# Fitting a nanobody to an acidic patch on a DUF3052 protein

How does a binder grip a surface crowded with aspartates? Carboxylates give up their water reluctantly and need hydrogen-bond donors or positive charges in exchange, while the nonpolar groups between them call for a close fit. This site, on a DUF3052 domain-containing protein from Actinomycetes, poses both problems.

Target sequence: MSTTAGHAEGQRSSVELRLRAEKLGFSAGQVVQEIGYDTDVDEDLRRAIEEVTGNALVGADYDDVVDAVLLWWRDGDGDLVDALVDALTSLADGGTVWVLSPKAGRPGHVEPSDITEAAPTAGLAQTSTVSAGRDWSGARLVAPRSKRR

Starting nanobody: DVQLVESGGGLVHPGGSLRLSCAASGRTSIVYAMGWFRQAPGKDREFVAAIGYRGANTYYADSVQGRFTISRDNDKNSVYLQMNSLKPEDTAVYYCAASRYNLLGRSESKYKYWGRGTQVTVSS

Predicted structure:
Amino acid sequence: MSTTAGHAEGQRSSVELRLRAEKLGFSAGQVVQEIGYDTDVDEDLRRAIEEVTGNALVGADYDDVVDAVLLWWRDGDGDLVDALVDALTSLADGGTVWVLSPKAGRPGHVEPSDITEAAPTAGLAQTSTVSAGRDWSGARLVAPRSKRR
Amino acid sequence: DVQLVESGGGLVHPGGSLRLSCAASGRTSIVYAMGWFRQAPGKDREFVAAIGYRGANTYYADSVQGRFTISRDNDKNSVYLQMNSLKPEDTAVYYCAASRYNLLGRSESKYKYWGRGTQVTVSS
Repeated sequence: MSTTAGHAEGQRSSVELRLRAEKLGFSAGQVVQEIGYDTDVDEDLRRAIEEVTGNALVGADYDDVVDAVLLWWRDGDGDLVDALVDALTSLADGGTVWVLSPKAGRPGHVEPSDITEAAPTAGLAQTSTVSAGRDWSGARLVAPRSKRR
Repeated sequence: DVQLVESGGGLVHPGGSLRLSCAASGRTSIVYAMGWFRQAPGKDREFVAAIGYRGANTYYADSVQGRFTISRDNDKNSVYLQMNSLKPEDTAVYYCAASRYNLLGRSESKYKYWGRGTQVTVSS
């Protein structure tokens, strides 16, 4: 029910969407948890990620290890540090949290500095910021790896 | 800080209905997602239902889907659980819970604030 007449609009750009998912670092076999789904998300990006990984996105009730977390975050969603700490609970060592936030001019826009400041408090390092599509910016956050020689 | 107070528990026959209420007080501006958990005697506390701050996103345990409805009234800082078609298996202490962020989850660790609970007993 989330799709209206968007099928015709998405066909021309499906190669472009898959390239975006690959540029975000998704690859075959990964299990990706989605948190913060609502009617404003980028449905084409979600499908592209699922196509690249070969797995459906798993929801908040998934109770096993995930390779990445896709976190849709808007201004007004509360304490980002708390959300990031909780997102780490299921994340594999060296895994990634993608914080997807509305771009400037969009409802719920999140200032990039808010993410940059929250990440280290939650124990994550921000490695990049990219456009994740027309309406969404993506910040890539990684946990430090626990390594021994 | 934030206090949560449940009410509306009681004794009801199988097939009956109850409506639980939970009122938040204190620093309610930091209360976002809210939910209900329950604990039957001798069992671990389990997730029942959750609702996002804006009220549209809801999430239910499989065992209550279709019988229970969560709702909220932000003007009253309150969340509600309408429980229909009650079964003896629904007998438990029901706890209200609240999170500092607006994302739904069934894990107890996502909820920072907890009420003291209200007893629901379903018995003939």

All structures and binding outcomes here are computed predictions, not measurements. Residues are numbered sequentially along each chain, without an antibody numbering scheme. Each step alters the incumbent, the best nanobody so far, and is compared with it.

## Step 1: Y101W

In CDR3, Y101 packs against target W73, D82, A83 and D86, and hydrogen-bonds to D86. Does tryptophan here do anything to binding?

Result: Yes, predicted binding weakens greatly. The pose shifts, and W101 reaches target I35 but loses D82 and the hydrogen bond. The larger ring probably cannot sit as tyrosine does.

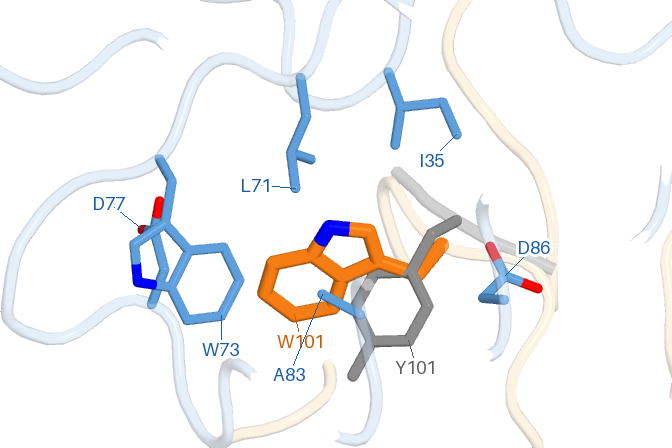
Y101W near target I35, W73 and D86, with the old binder laid onto the new pose (old side chain gray, new orange, target residues blue). The close-ups each come from a single predicted structure, whose polar contacts are dashed; only those that persist from model to model count as bonds in the text.

## Step 2: L103I and R106Y

Also in CDR3, L103 packs on target I35 and W73, and R106 forms a salt bridge with target D61. What is the expected outcome of substituting both?

Result: Probably diminished binding. I103 keeps only I35, and Y106 rests on D61 without pairing with its charge. Either loss could be responsible.

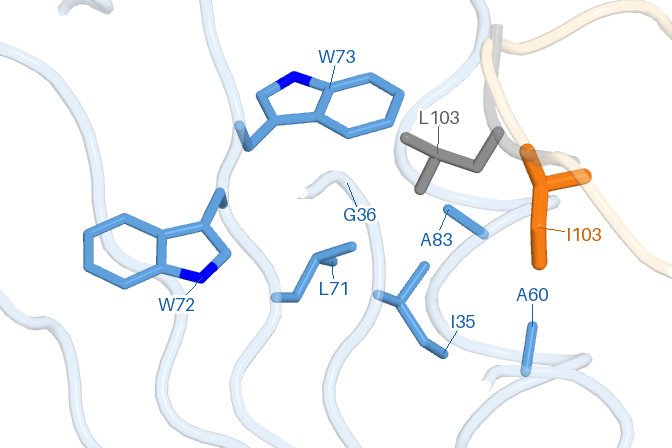
L103I near target I35 and W73.

## Step 3: Y101W and R106N

This pair replaces the tyrosine bonded to target D86 and the arginine paired with target D61. Is binding up, down or flat?

Result: Far down in the prediction, with no reliable placement of the nanobody. Y101W is already damaging alone, so the share due to R106N is unknown.

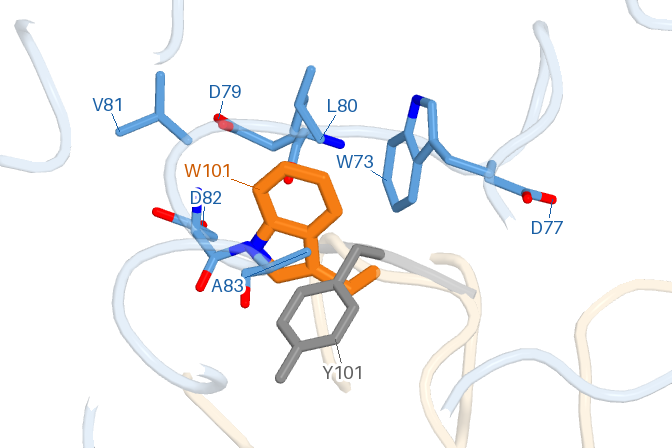
Y101W near target W73, D82 and A83, with the variant laid onto the earlier design's pose.

## Step 4: G105T and R106S

G105 in CDR3 only grazes target A60, while R106 holds its salt bridge to target D61. Do two small hydroxyl side chains change binding?

Result: Yes, modelled binding strengthens, and both substitutions enter the incumbent. T105 and S106 each hydrogen-bond to D61, and S106 adds a backbone bond, although binder N102 loses a bond to target D77. Several short donors may suit D61 better than one flexible arginine, but neither substitution can be credited separately.

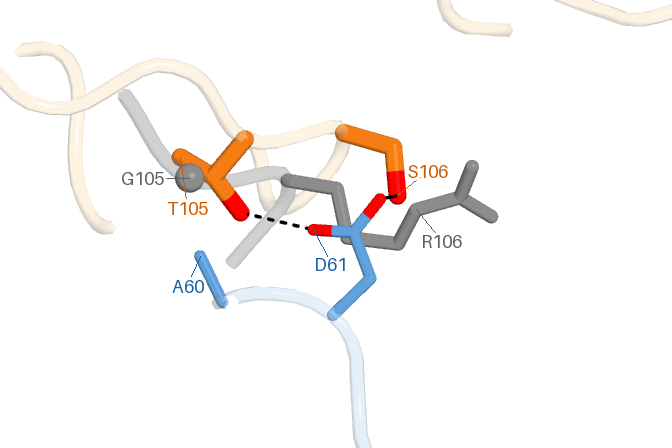
G105T and R106S beside target A60 and D61.

## Step 5: Y101F

Y101 now touches target G78 as well and still bonds to D86. What outcome is expected from removing its hydroxyl?

Result: Probably much diminished binding. F101 keeps most of the packing but cannot bond to D86. Binder K110 gains a salt bridge to D86 and N102 regains its bond to target D77, yet these fail to compensate. A donor on the ring appears important.

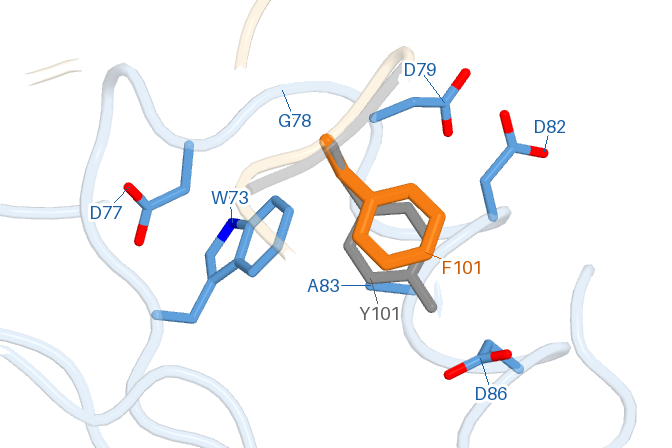
Y101F among target W73, D82, A83 and D86.

## Step 6: R54N and Y101I

R54 in CDR2 forms a salt bridge with target D77, and Y101 spans target W73 to D86. Up, down or flat with both replaced?

Result: Down, as modelled. N54 makes no lasting contact, and I101 packs on W73, D82 and A83 but misses G78 and D86. Both changes plausibly contribute.

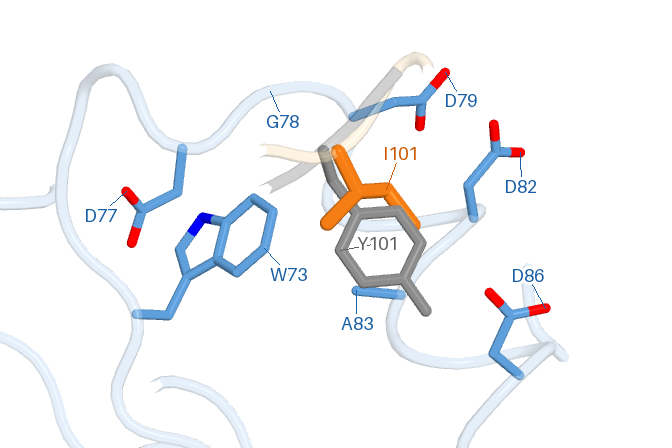
Y101I near target W73, D82 and A83.

## Step 7: Y59F

Y59 in CDR2 packs on target D61 and hydrogen-bonds to it. Does phenylalanine make any difference?

Result: Yes, it weakens predicted binding. F59 still packs on D61, so the missing hydrogen bond is the likely cost, at least in this incumbent.

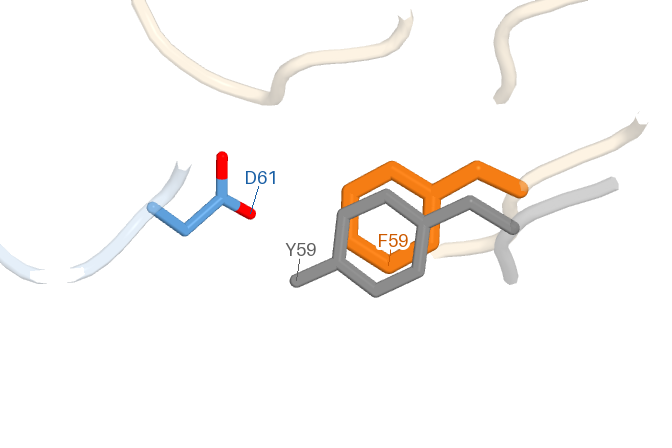
Y59F beside target D61.

## Step 8: Y101H

Histidine replaces the tyrosine that lies on target W73 and bonds to D86. What is the expected outcome?

Result: Probably unchanged binding, and the incumbent keeps tyrosine. H101 packs on W73, D82 and A83 and preserves the D86 bond, while binder L103 gains packing on target L71, W73 and A83. A ring that donates to D86 seems to be what counts.

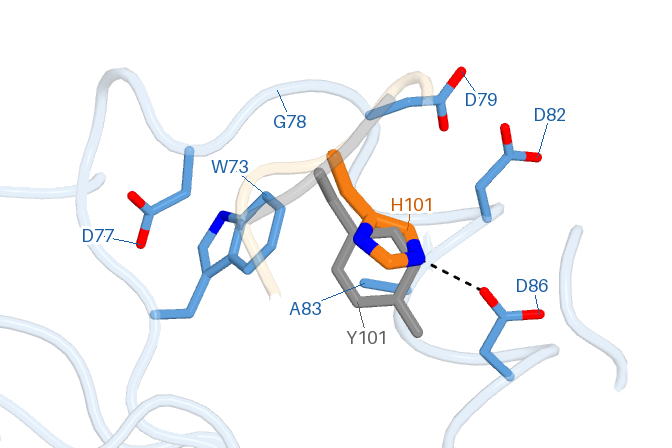
Y101H near target W73, A83 and D86.

## Step 9: Y101D

Aspartate takes the same tyrosine's place between target W73 and D86. Is binding up, down or flat?

Result: Predicted to go down. D101 packs only on W73 and brings a negative charge close to D86, which probably repels it. Binder K110 gains a salt bridge to D86, as it does with Y101F, and the contacts do not explain why aspartate costs less than phenylalanine.

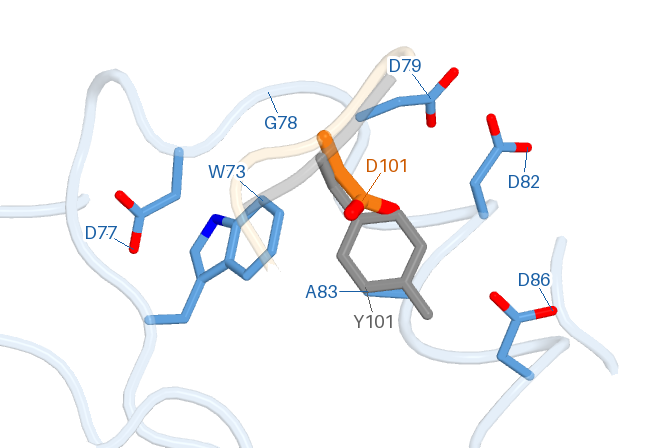
Y101D near target W73, D82 and D86.

## Step 10: R54H and Y101K

Histidine replaces the arginine paired with target D77, and lysine replaces the tyrosine bonded to target D86. Does binding respond?

Result: Yes, the prediction is far weaker and offers no trustworthy pose. The blame cannot be divided, but a positive charge at 101 is no guarantee of success, even among aspartates.

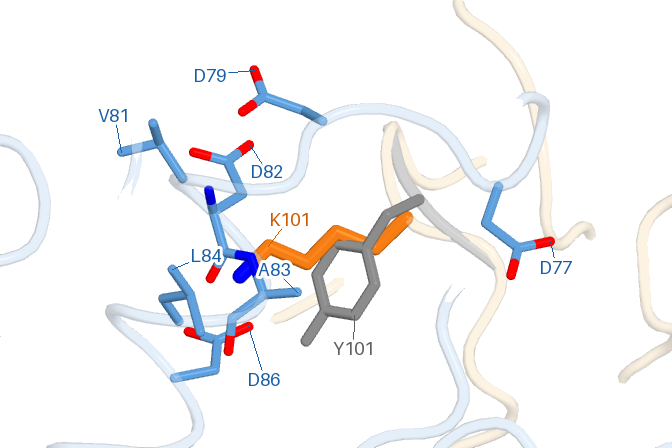
Y101K near target D82, A83 and D86, with the variant laid onto the earlier design's pose.

## Step 11: L104Y

L104 in CDR3 only brushes target A60. What should be expected from tyrosine?

Result: Probably diminished binding. Y104 merely skims target Y37 and A60, while binder Y32 loses its packing on target G76. The added bulk may disturb the fit without earning a firm contact.

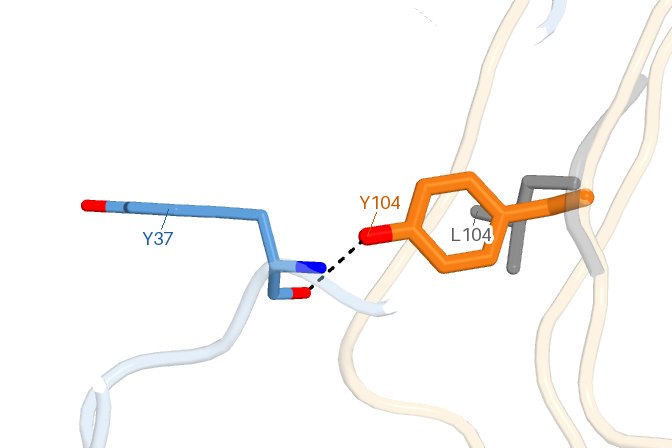
L104Y near target Y37.

## Step 12: Y32F

Y32 in CDR1 lies against the target loop G76, D77 and G78. Up, down or flat without its hydroxyl?

Result: Flat in the prediction, so the substitution is not kept. F32 packs on the same residues, and the binder gains bonds from N102 to target D77 and from K110 to target D86. This hydroxyl, with no hydrogen bond to the target, looks dispensable.

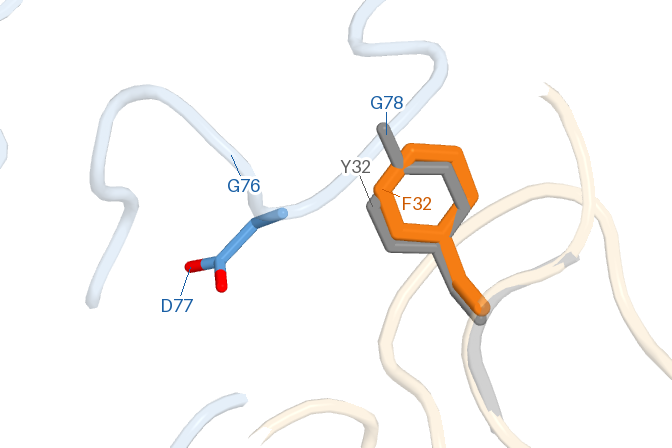
Y32F against target G76, D77 and G78.

## Step 13: N57V

N57 in CDR2 bonds to target D38 in the starting design, but in the incumbent it only grazes target Y37. Does valine affect binding?

Result: Yes, it strengthens computed binding and joins the incumbent. V57 packs on Y37 and D38, suggesting that a compact nonpolar group serves better than an idle amide. Elsewhere, binder K110 gains a salt bridge to target D86, and binder R100 loses packing on target D79.

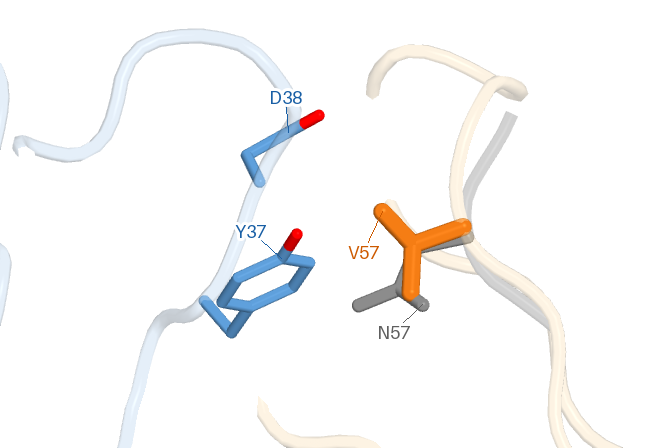
N57V against target Y37 and D38.

## Step 14: Y32I

Isoleucine replaces the ring that covers target G76, D77 and G78. What is the expected outcome?

Result: Probably improved binding, and I32 is carried forward. It packs on D77 and G78 but gives up G76, so the contacts alone do not explain the gain. A smaller, branched side chain may simply fit this loop more comfortably.

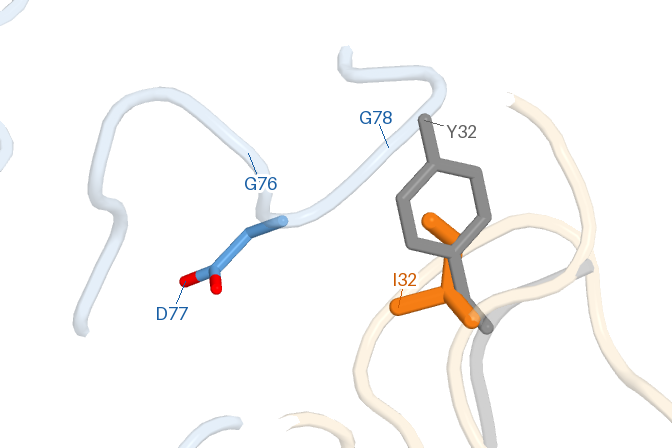
Y32I beside target G76, D77 and G78.

## Step 15: Y101N

Asparagine replaces Y101, which still packs from target W73 to D86 and bonds to the latter. Up, down or flat?

Result: Sharply down, as predicted by the model. N101 loses that packing and bonds to the backbone of target D79 instead. Binder R100 loses its backbone bond and salt bridge to D79, and binder R54 its packing on target R74. A short donor without a ring apparently unsettles its neighbours.

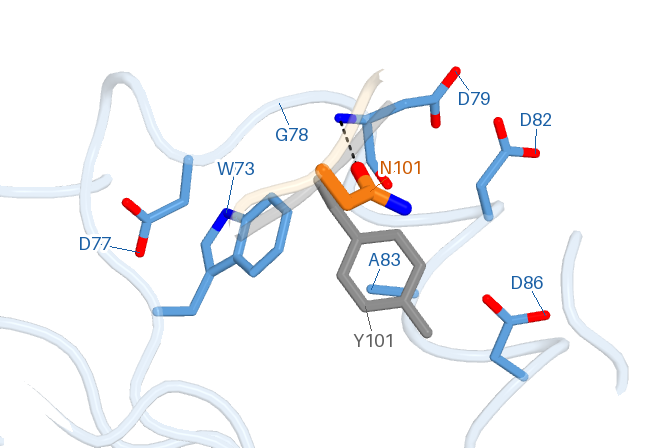
Y101N near target W73, D79 and D86.

## Step 16: V57S and L103F

V57 packs on target Y37 and D38, and L103 on target I35. Do serine and phenylalanine together alter binding?

Result: Yes, predicted binding weakens greatly. S57 scarcely reaches Y37 and D38, F103 touches I35 and target A60, and binder K110 loses its salt bridge to target D86. Lost packing at 57 and crowding at 103 are both possible causes.

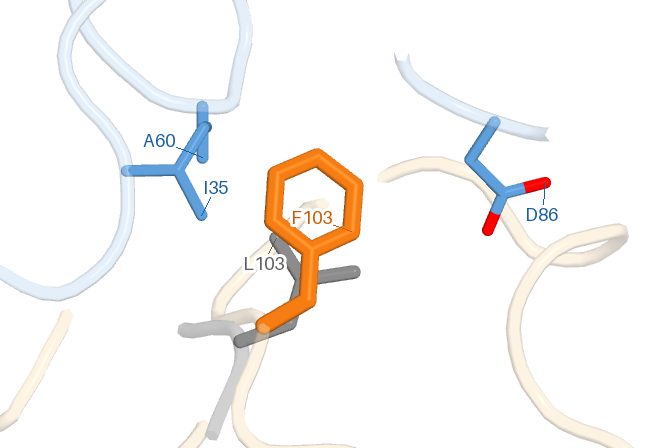
L103F near target I35 and A60.

## Step 17: Y59F and S106A

Y59 and S106 both hydrogen-bond to target D61. What is expected when both hydroxyls go?

Result: Probably unchanged binding, and the incumbent stands. F59 makes only slight contact with D61, while A106 retains the backbone bond. The contacts do not explain why Y59F is tolerated here but costly in step 7; both its partner substitution and the incumbent differ.

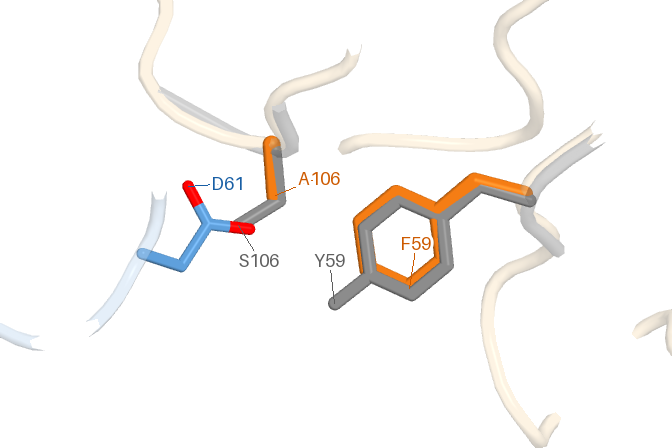
Y59F and S106A around target D61.

## What this target wants

The best design carries Y32I, N57V, G105T and R106S. Its modelled interface is confident, and it is predicted to bind far better than the start.

Final nanobody: DVQLVESGGGLVHPGGSLRLSCAASGRTSIVIAMGWFRQAPGKDREFVAAIGYRGAVTYYADSVQGRFTISRDNDKNSVYLQMNSLKPEDTAVYYCAASRYNLLTSSESKYKYWGRGTQVTVSS

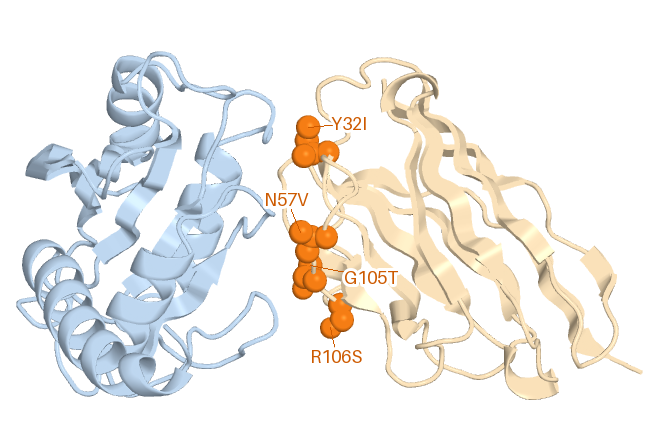
The final complex, with the target pale blue, the binder pale orange and side chains that differ from the start as orange spheres.

Above all, the predictions favor a ring at binder position 101 that packs on target W73, D82 and A83 and donates a hydrogen bond to D86. Tyrosine and histidine meet that need. Tryptophan, phenylalanine, asparagine and aspartate are best avoided, and isoleucine and lysine fare poorly in the pairs tested.

Around target D61, the predictions favor T105 and S106 together, alongside Y59, though not every hydroxyl is always needed. They favor compact nonpolar side chains at 32, against target D77 and G78, and at 57, against target Y37 and D38. Leucine remains the choice at 103, on target I35, and at 104, where tyrosine is unfavorable.

The remaining acids meet positive binder residues: R54 pairs with target D38 and D77, R100 with D79 and D82, and K110 with D86. Backbone bonds from binder R100 and N102 also hold target D79 and D77. None of these positions is tested alone, so keeping them is a cautious reading of the modelled interface.